# Designing a minibinder against amidase effector protein 4

The target is type VI secretion system (T6SS) amidase effector protein 4 from Myxococcota.

Target sequence, possibly a single domain: MGVSYGSLRESYPTDRSPCGDGWGNQCAIRMSIALEGAGFSFKGYGDPMCSHGHARGAESLANHLWREWGRPQVITTPSTAKRGIGTSSGIILFKDIAGFRGGSGDHIDLWNGIGTMTGEYFSACNQVWFFRCD

Starting minibinder: QAQLTDEEARLILQRLAARGMDDKEDYLNAIRRAHRELVQAAAGDDSARGREARRLIAQVRQAARDGDIDRLMRAHRRQVDLLKRYRNQ

Structure prediction before any mutation:
């Protein structure tokens, strides 16, 4: 996709509240910070942002990446996702995590070929989207 | 008693924390909410749906006591799906 994993990982924040606005859903904010640090422009992003200009929603951020970069690898049987993405690195979305955040919620994270930074939901989601960023 | 105990909830949180999950407390709350609602929805329900509900209730509790987070996540997802069926009556 349009950014390198190395640049994303270098900019990916690990502190507890990277934006400081008190929002509970930090995964999209962390990814927004990583994307900006990797040179991604949020020009044309039309969904709610925090007061520092970071995307607040994992689903809306992932949809925007789909629009900007094209279709990711979509895996509709999550139990096969690790095999399907192999040792590739990039951005992973766990889509429609049952019962999460008052309904079905999403989680967006980095994938280093082995694991995520802040959460892994293969057993809890309906599908996985993978944006390869080598 | 069919509800999750405080000890079972503590074990779940411990296992989620061991996986490094930032959202562990929010996810535990989602698990507890679905479990509580399913116990309530299935109370006195002698149908096939009520039998399925009681099986899932037992599966979530056993996965919690076993510390098997993946089995817990799968059983919890099925509880949420079954709750949707109760709500669509």
């Amino acid at each position: 996709m349009g950014v390198s994993y190395g640049s994303l990982r270098e900019s990916y924040p690990t502190d507890r509240s990277p934006c400081g606005d008190g929002w509970g859903n930090q995964c999209a904010i962390r990814m927004s910070i990583a994307l900006e640090g990797a040179g991604f422009s949020f020009k044309g992003y039309g969904d709610p942002m925090c007061s520092h200009g970071h995307a607040r929603g994992a689903e809306s951020l992932a949809n925007h990446l789909w629009r900007e970069w094209g279709r990711p690898q979509v895996i509709t049987t999550p139990s096969t996702a690790k095999r399907g993405i192999g040792t590739s690195s990039g951005i992973i979305l766990f889509k429609d995590i049952a019962g999460f955040r008052g309904g079905s919620g999403d989680h967006i994270d980095l994938w280093n070929g082995i694991g995520t930074m802040t959460g892994e939901y293969f057993s809890a989601c309906n599908q996985v989207w993978f944006f390869r960023c080598d | 008693q069919a509800q999750l105990t405080d000890e079972e909830a503590r074990l779940i949180l411990q296992r989620l924390a061991a996986r490094g999950m930032d959202d562990k407390e929010d996810y535990l709350n989602a698990i507890r909410r679905a479990h509580r609602e399913l116990v309530q929805a299935a109370a006195g329900d002698d149908s096939a749906r009520g039998r399925e509900a009681r099986r899932l209730i037992a599966q979530v509790r056993q996965a919690a006591r076993d510390g098997d987070i993946d089995r817990l996540m799968r059983a919890h997802r099925r509880q949420v799906d079954l709750l949707k069926r109760y709500r669509n009556q």

All structures and effects on binding described here are computed, not measured in an experiment.

## Helix 2 near target Gly99

Q: Binder Arg33, on helix 2, only grazes target Gly99. What does Arg33→Tyr do?

A: It brings a large predicted loss, and the starting design remains the incumbent, the best so far. The variant cannot be placed reliably on the target. Arginine's faint contact does not explain so large an effect.

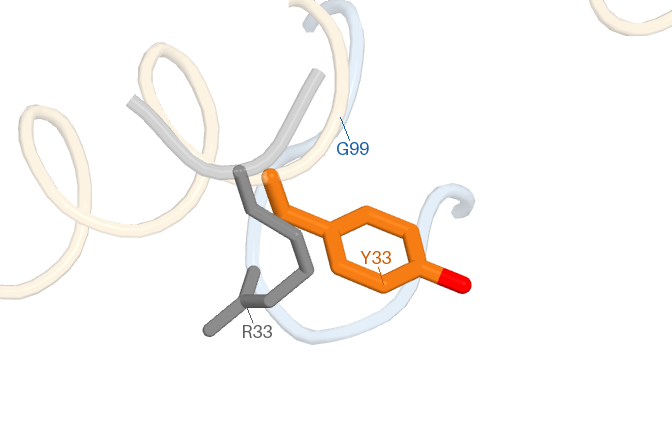
Arg33→Tyr beside target Gly99, with the old side chain gray, the new one orange and the target's residues blue. Each close-up shows one of several predicted models, with close polar atoms joined by dashes; the text goes by what most predictions agree on, which may be fewer bonds.

## Helix 4 against target Ser123 and Ala124

Q: Binder Asp70, on helix 4, rests against target Ser123 and hydrogen-bonds to it. How does Asp70→Asn fare?

A: It scores below the incumbent and is dropped. Its position on the target is uncertain. Asparagine has nearly the shape of aspartate, so the negative charge may be what matters.

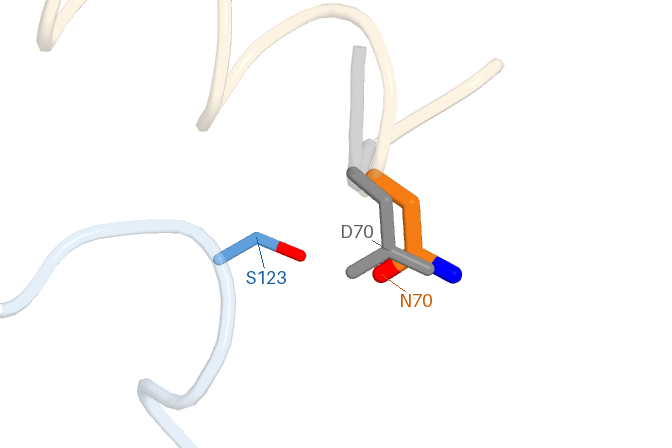
Asp70→Asn beside target Ser123.

Q: Asp70→Ser puts a short hydroxyl side chain at that same contact with target Ser123. What follows?

A: The result is a predicted loss, so Asp70 stays. Again no dependable binding mode emerges. Both neutral replacements can form hydrogen bonds, but a carboxylate may be the stronger acceptor for the target's serine.

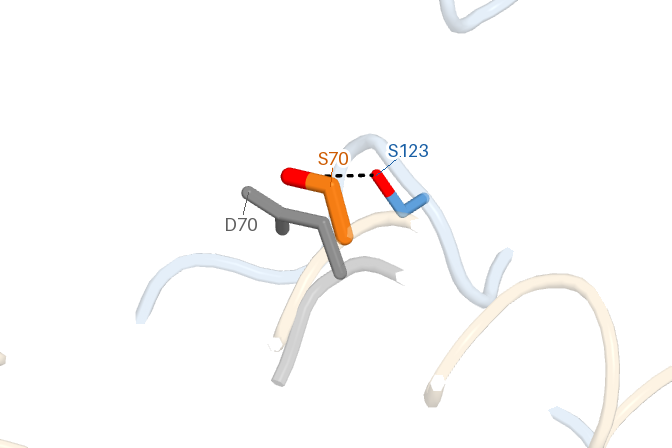
Asp70→Ser beside target Ser123.

Q: Binder Met73, a turn further along helix 4, lies against target Ser123 and Ala124. What is the effect of Met73→Val?

A: The variant scores far below the incumbent and is discarded. There is no trustworthy complex to inspect. Valine is shorter, branches at its beta carbon and suits helices less well, so it may lose reach or unsettle the helix.

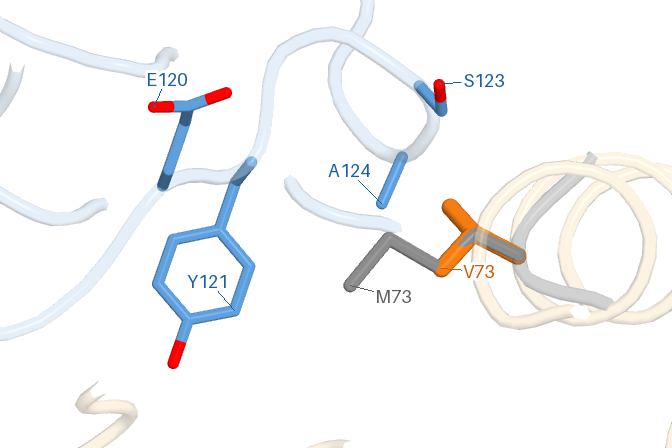
Met73→Val laid onto the earlier design's pose, with target Glu120, Tyr121, Ser123 and Ala124.

## The binder loop and neighboring helix 2

Q: Binder Gly20, in the loop before helix 2, brushes target Met117 and Thr118. How does Gly20→Asn compare?

A: This is a predicted gain, and the variant becomes the incumbent. Asn20 itself only skims target Met117, Thr118 and Gly119. Elsewhere, binder Asp26 gains contact and a salt bridge with target Arg101, binder Arg77 meets target Ala124, and binder Asp70 loses its packing against target Ser123. The benefit may be indirect, with a less flexible loop seating the binder differently.

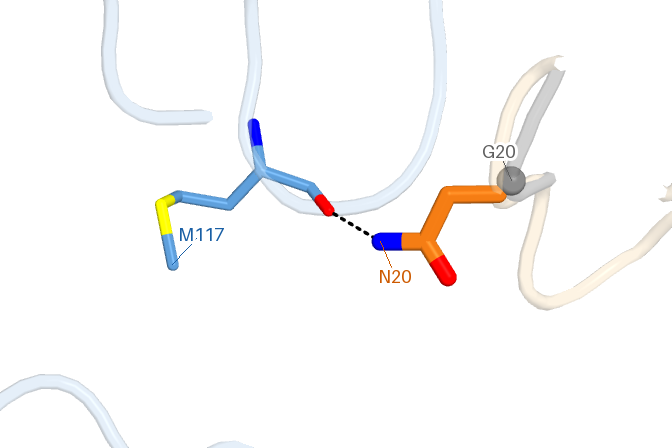
Gly20→Asn beside target Met117.

Q: Binder Tyr27, on helix 2, sits against the rings of target Phe100 and Tyr121. What happens when Tyr27→Phe removes its hydroxyl?

A: The variant scores above the incumbent, so Phe27 is carried forward with Asn20. The ring keeps its aromatic partners and adds target Ile97 and Ala124, suggesting that a wholly nonpolar side chain settles better into this hydrophobic patch.

Binder Ala30 also comes to rest on target Gly99, and binder His76 on target Ala98. In exchange, binder Asp26 loses its packing against target Arg101, and hydrogen bonds disappear from binder Asp70 to target Ser123 and from binder Arg77 to the backbone of target Asp96.

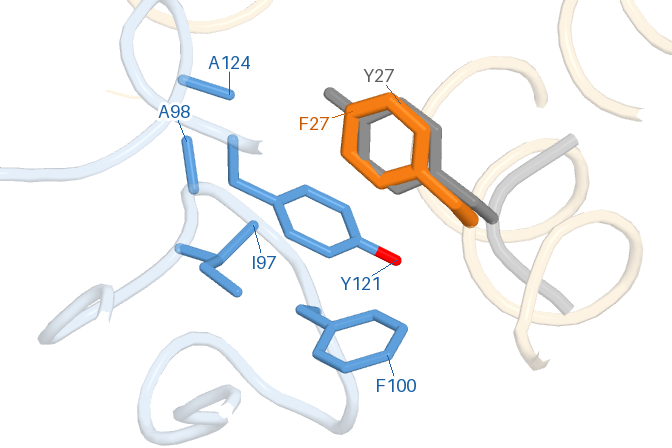
Tyr27→Phe among target Ile97, Ala98, Phe100, Tyr121 and Ala124.

Q: Binder Arg33 still makes only glancing contact with target Gly99. What comes of Arg33→Lys?

A: It scores about level with the incumbent, which keeps Arg33. Lysine has no persistent contact with the target. Since lysine is tolerated where tyrosine was not, this position may prefer a flexible, positive side chain for reasons other than direct contact.

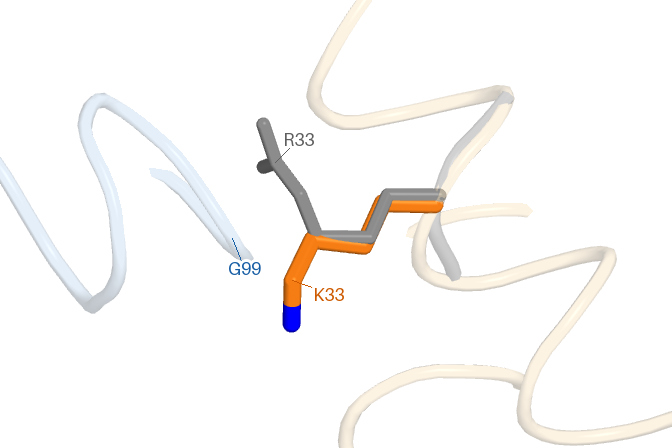
Arg33→Lys beside target Gly99.

Q: In the binder loop, Asp23 leans on target Phe100 and forms a salt bridge with target Arg101. Where does Asp23→Asn land?

A: It scores below the incumbent and is not kept. Asn23 has only faint contact with target Gly24, Asn25 and Tyr121, and the salt bridge from binder Asp26 to target Arg101 goes too. The charge on Asp23 probably helps hold that arginine where both aspartates can reach it.

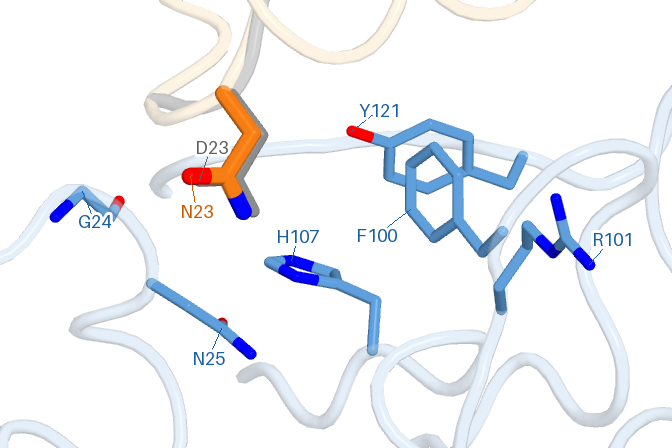
Asp23→Asn with target Gly24, Asn25, Phe100, Arg101, His107 and Tyr121.

## The patch around target Ala124

Q: Binder Met73 now touches target Tyr121 as well as Ser123 and Ala124. How does Met73→Ile perform?

A: A large predicted loss leaves Met73 in place. The variant finds no convincing position on the target. Isoleucine is hydrophobic and close to methionine in size, but shares valine's beta branch. Together, the results suggest a need for a long, flexible, unbranched chain.

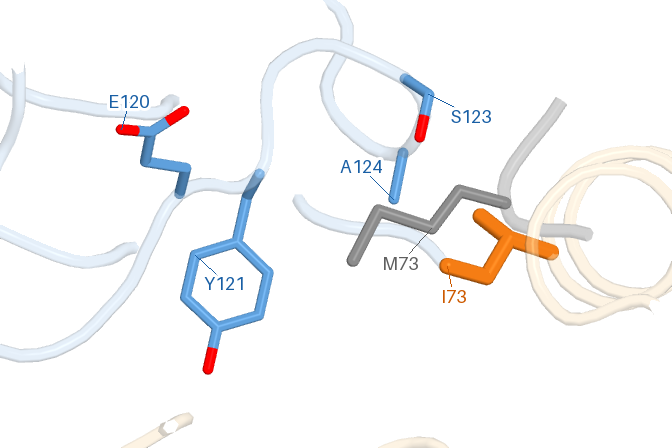
Met73→Ile with target Glu120, Tyr121, Ser123 and Ala124.

Q: Binder Phe27 contacts target Ile97, Phe100, Tyr121 and Ala124. What does Phe27→Asp do?

A: It scores far below the incumbent, and Phe27 stays. No reliable complex is predicted. Aspartate would remove the ring and put a charge among largely nonpolar neighbors, which likely costs much more than tyrosine's hydroxyl does.

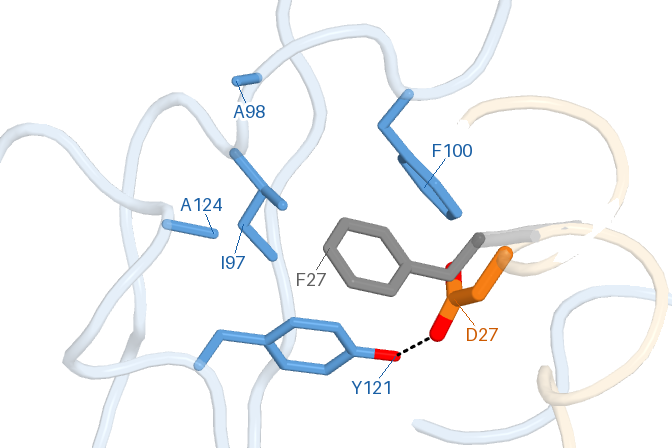
Phe27→Asp among target Ile97, Ala98, Phe100, Tyr121 and Ala124.

Q: Binder Arg77, on helix 4, lies across target Ala98 and Ala124 and hydrogen-bonds to target Asn126. What is the outcome of Arg77→Leu?

A: The predicted loss is large, and the substitution is rejected. Leucine still touches both alanines but cannot make the hydrogen bond. Nonpolar contact alone appears insufficient, and arginine's length or charged tip may supply the rest.

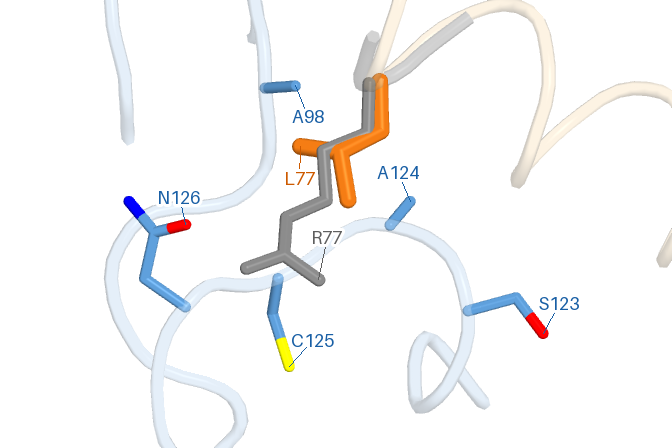
Arg77→Leu with target Ala98, Ser123, Ala124, Cys125 and Asn126.

## Helix 2 against target Gly99 to Arg101

Q: Binder Ala30, on helix 2, rests on target Gly99. How does Ala30→Leu fare?

A: The variant scores far below the incumbent and is set aside. Leucine reaches target Phe100 as well as Gly99, and binder Asp70 regains its hydrogen bond to target Ser123. However, binder Asp23 leaves target Phe100, and both Asp23 and Asp26 lose their salt bridges to target Arg101. The extra bulk probably shifts this target loop away from the aspartates.

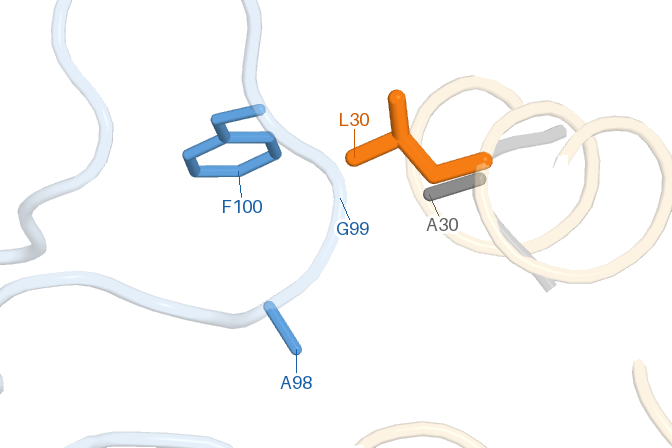
Ala30→Leu with target Ala98, Gly99 and Phe100.

Q: Ala30→Tyr swaps the methyl group touching target Gly99 for a hydroxyl-bearing ring. What results?

A: This too is a large predicted loss, so Ala30 remains. Tyrosine contacts target Gly99, Phe100 and Arg101 and hydrogen-bonds to the Arg101 backbone, while the bond from binder Asp70 to target Ser123 returns. Yet the salt bridges to Arg101 break again, and binder Phe27 parts from target Ile97. As with leucine, the new contacts seem worth less than those they displace.

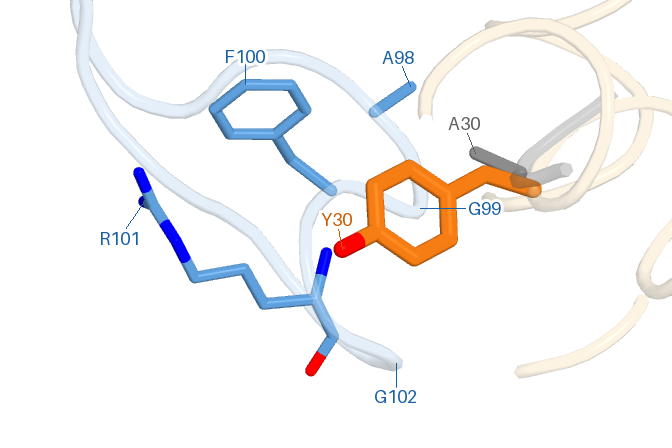
Ala30→Tyr with target Ala98, Gly99, Phe100, Arg101 and Gly102.

## The binder loop at target Arg30 and Thr118

Q: Binder Asp22 forms a salt bridge with target Arg30 and lies against target Thr118, to which it is hydrogen-bonded backbone to backbone. What does Asp22→Tyr do?

A: It yields a predicted gain, and Tyr22 joins Asn20 and Phe27 in the incumbent. Tyrosine keeps the backbone bond to Thr118 and spreads over target Thr14, Arg16, Arg30 and Thr118. Its hydroxyl bonds to the Thr14 backbone, and its own backbone bonds to Arg16. Binder Asp26 also packs against target Arg101 again. Aromatic rings sit well against arginines, and this broader fit apparently outweighs the lost salt bridge.

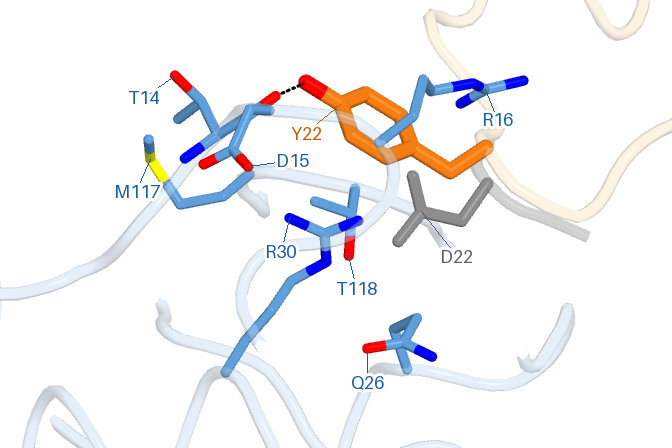
Asp22→Tyr with target residues including Thr14, Arg16, Arg30 and Thr118.

Q: Binder Tyr22 now engages target Thr14, Arg16, Arg30 and Thr118. How does Tyr22→Gln compare?

A: Glutamine scores below the incumbent and is not adopted. It retains only the packing and backbone hydrogen bond with target Thr118. A flexible amide seems unable to cover the surface that the ring spans.

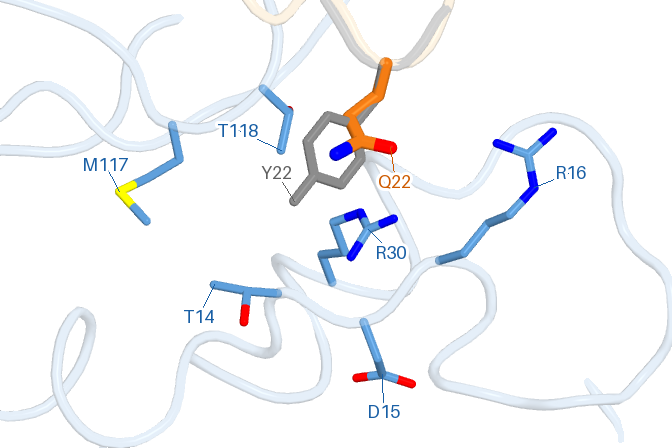
Tyr22→Gln with target residues including Thr14, Arg16, Arg30 and Thr118.

## Helix 4 and the loop along target Thr118 to Ala124

Q: In this incumbent, binder Arg77 rests on target Ala98 and Ala124, without the hydrogen bond to target Asn126. What follows from Arg77→Glu?

A: A large predicted loss follows, and Arg77 is retained. The variant's placement is too uncertain to read contacts from. Glutamate and leucine both lack arginine's reach and positive charge, so those properties may matter more than any particular hydrogen bond.

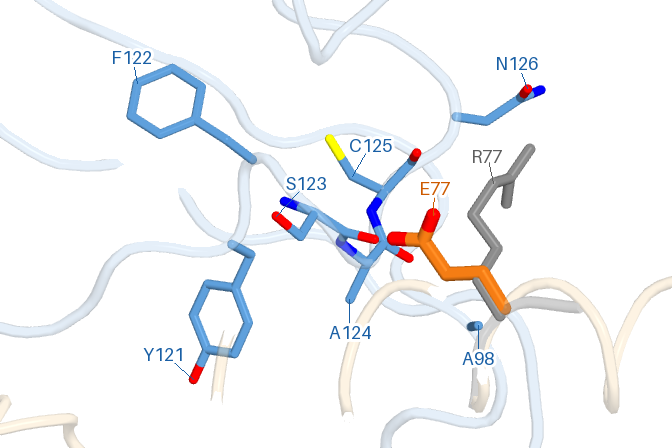
Arg77→Glu laid onto the earlier design's pose, with target residues including Ala98, Ala124 and Asn126.

Q: Tyr22→Glu puts an acid where the binder's ring meets target Thr14, Arg16, Arg30 and Thr118. Where does it land?

A: It scores below the incumbent, which keeps Tyr22. Glutamate forms a salt bridge with target Arg30, touches target Gln26 and Thr118, and preserves the backbone bond to Thr118. The contacts with Thr14 and Arg16 vanish, as does a hydrogen bond from binder Asn20 to the backbone of target Met117. As with aspartate, charge pairing appears to offer less here than tyrosine's wider coverage.

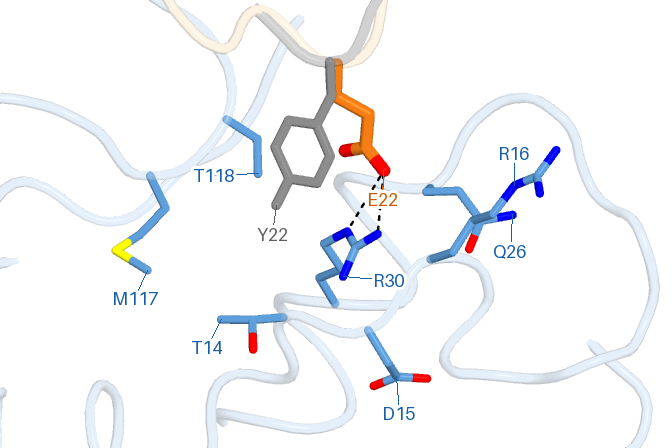
Tyr22→Glu with target residues including Thr14, Arg16, Gln26, Arg30 and Thr118.

Q: Binder Arg74, on helix 4, leans against target Ser123. What is the effect of Arg74→Phe?

A: Predicted binding is essentially unchanged, and the incumbent stands. Phenylalanine only grazes Ser123, and binder Asp26 loses its packing against target Arg101. Neither weakened contact seems to contribute much.

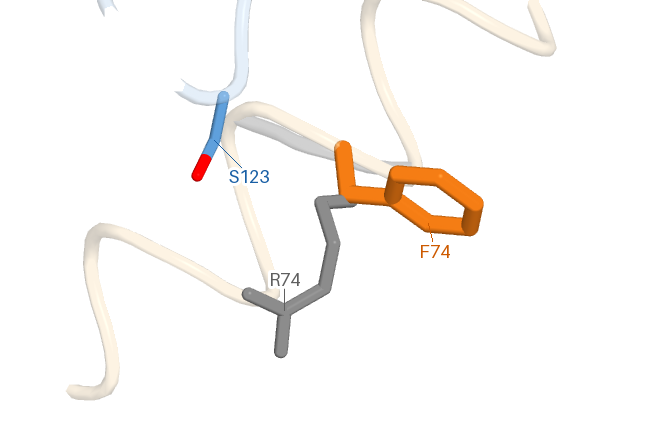
Arg74→Phe beside target Ser123.

## The whole interface

The best design carries Gly20→Asn + Asp22→Tyr + Tyr27→Phe. It scores far above the starting design, and its interface is predicted with confidence.

Final sequence: QAQLTDEEARLILQRLAARNMYDKEDFLNAIRRAHRELVQAAAGDDSARGREARRLIAQVRQAARDGDIDRLMRAHRRQVDLLKRYRNQ

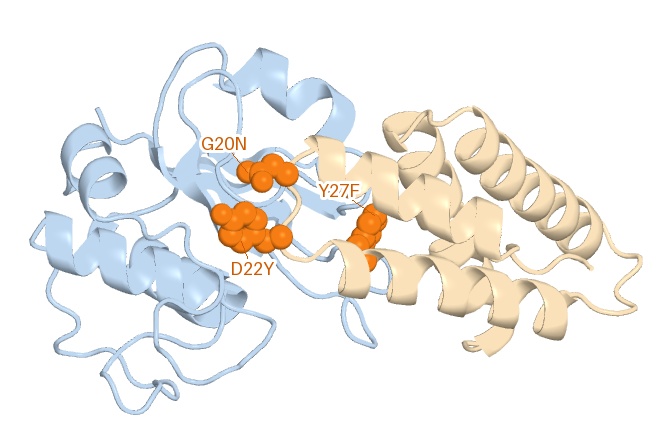
The final complex, with the target pale blue, the binder pale orange and the side chains that differ from the start as orange spheres.

On binder helix 2, the predictions favor a nonpolar ring at position 27, facing target Ile97, Phe100, Tyr121 and Ala124. Phenylalanine is preferred to tyrosine, and aspartate is strongly disfavored. Position 30 does best as a small alanine against target Gly99.

In the binder loop, they favor asparagine over glycine at 20 and tyrosine at 22, where the backbone pairs with target Thr118 and the ring covers target Thr14, Arg16 and Arg30. Aspartate is preferred at 23, sharing target Arg101 with binder Asp26.

On helix 4, they favor aspartate at 70 near target Ser123, unbranched methionine at 73, and arginine at 77 across target Ala98 and Ala124. There is some latitude at binder position 74, which tolerates phenylalanine, and at 33, which accepts lysine but not tyrosine.

The changes to avoid, by these predictions, are added bulk at binder position 30, beta branching at 73, an acid at 27, neutralizing the aspartate at 23 or 70, and trading Tyr22 or Arg77 for a smaller side chain.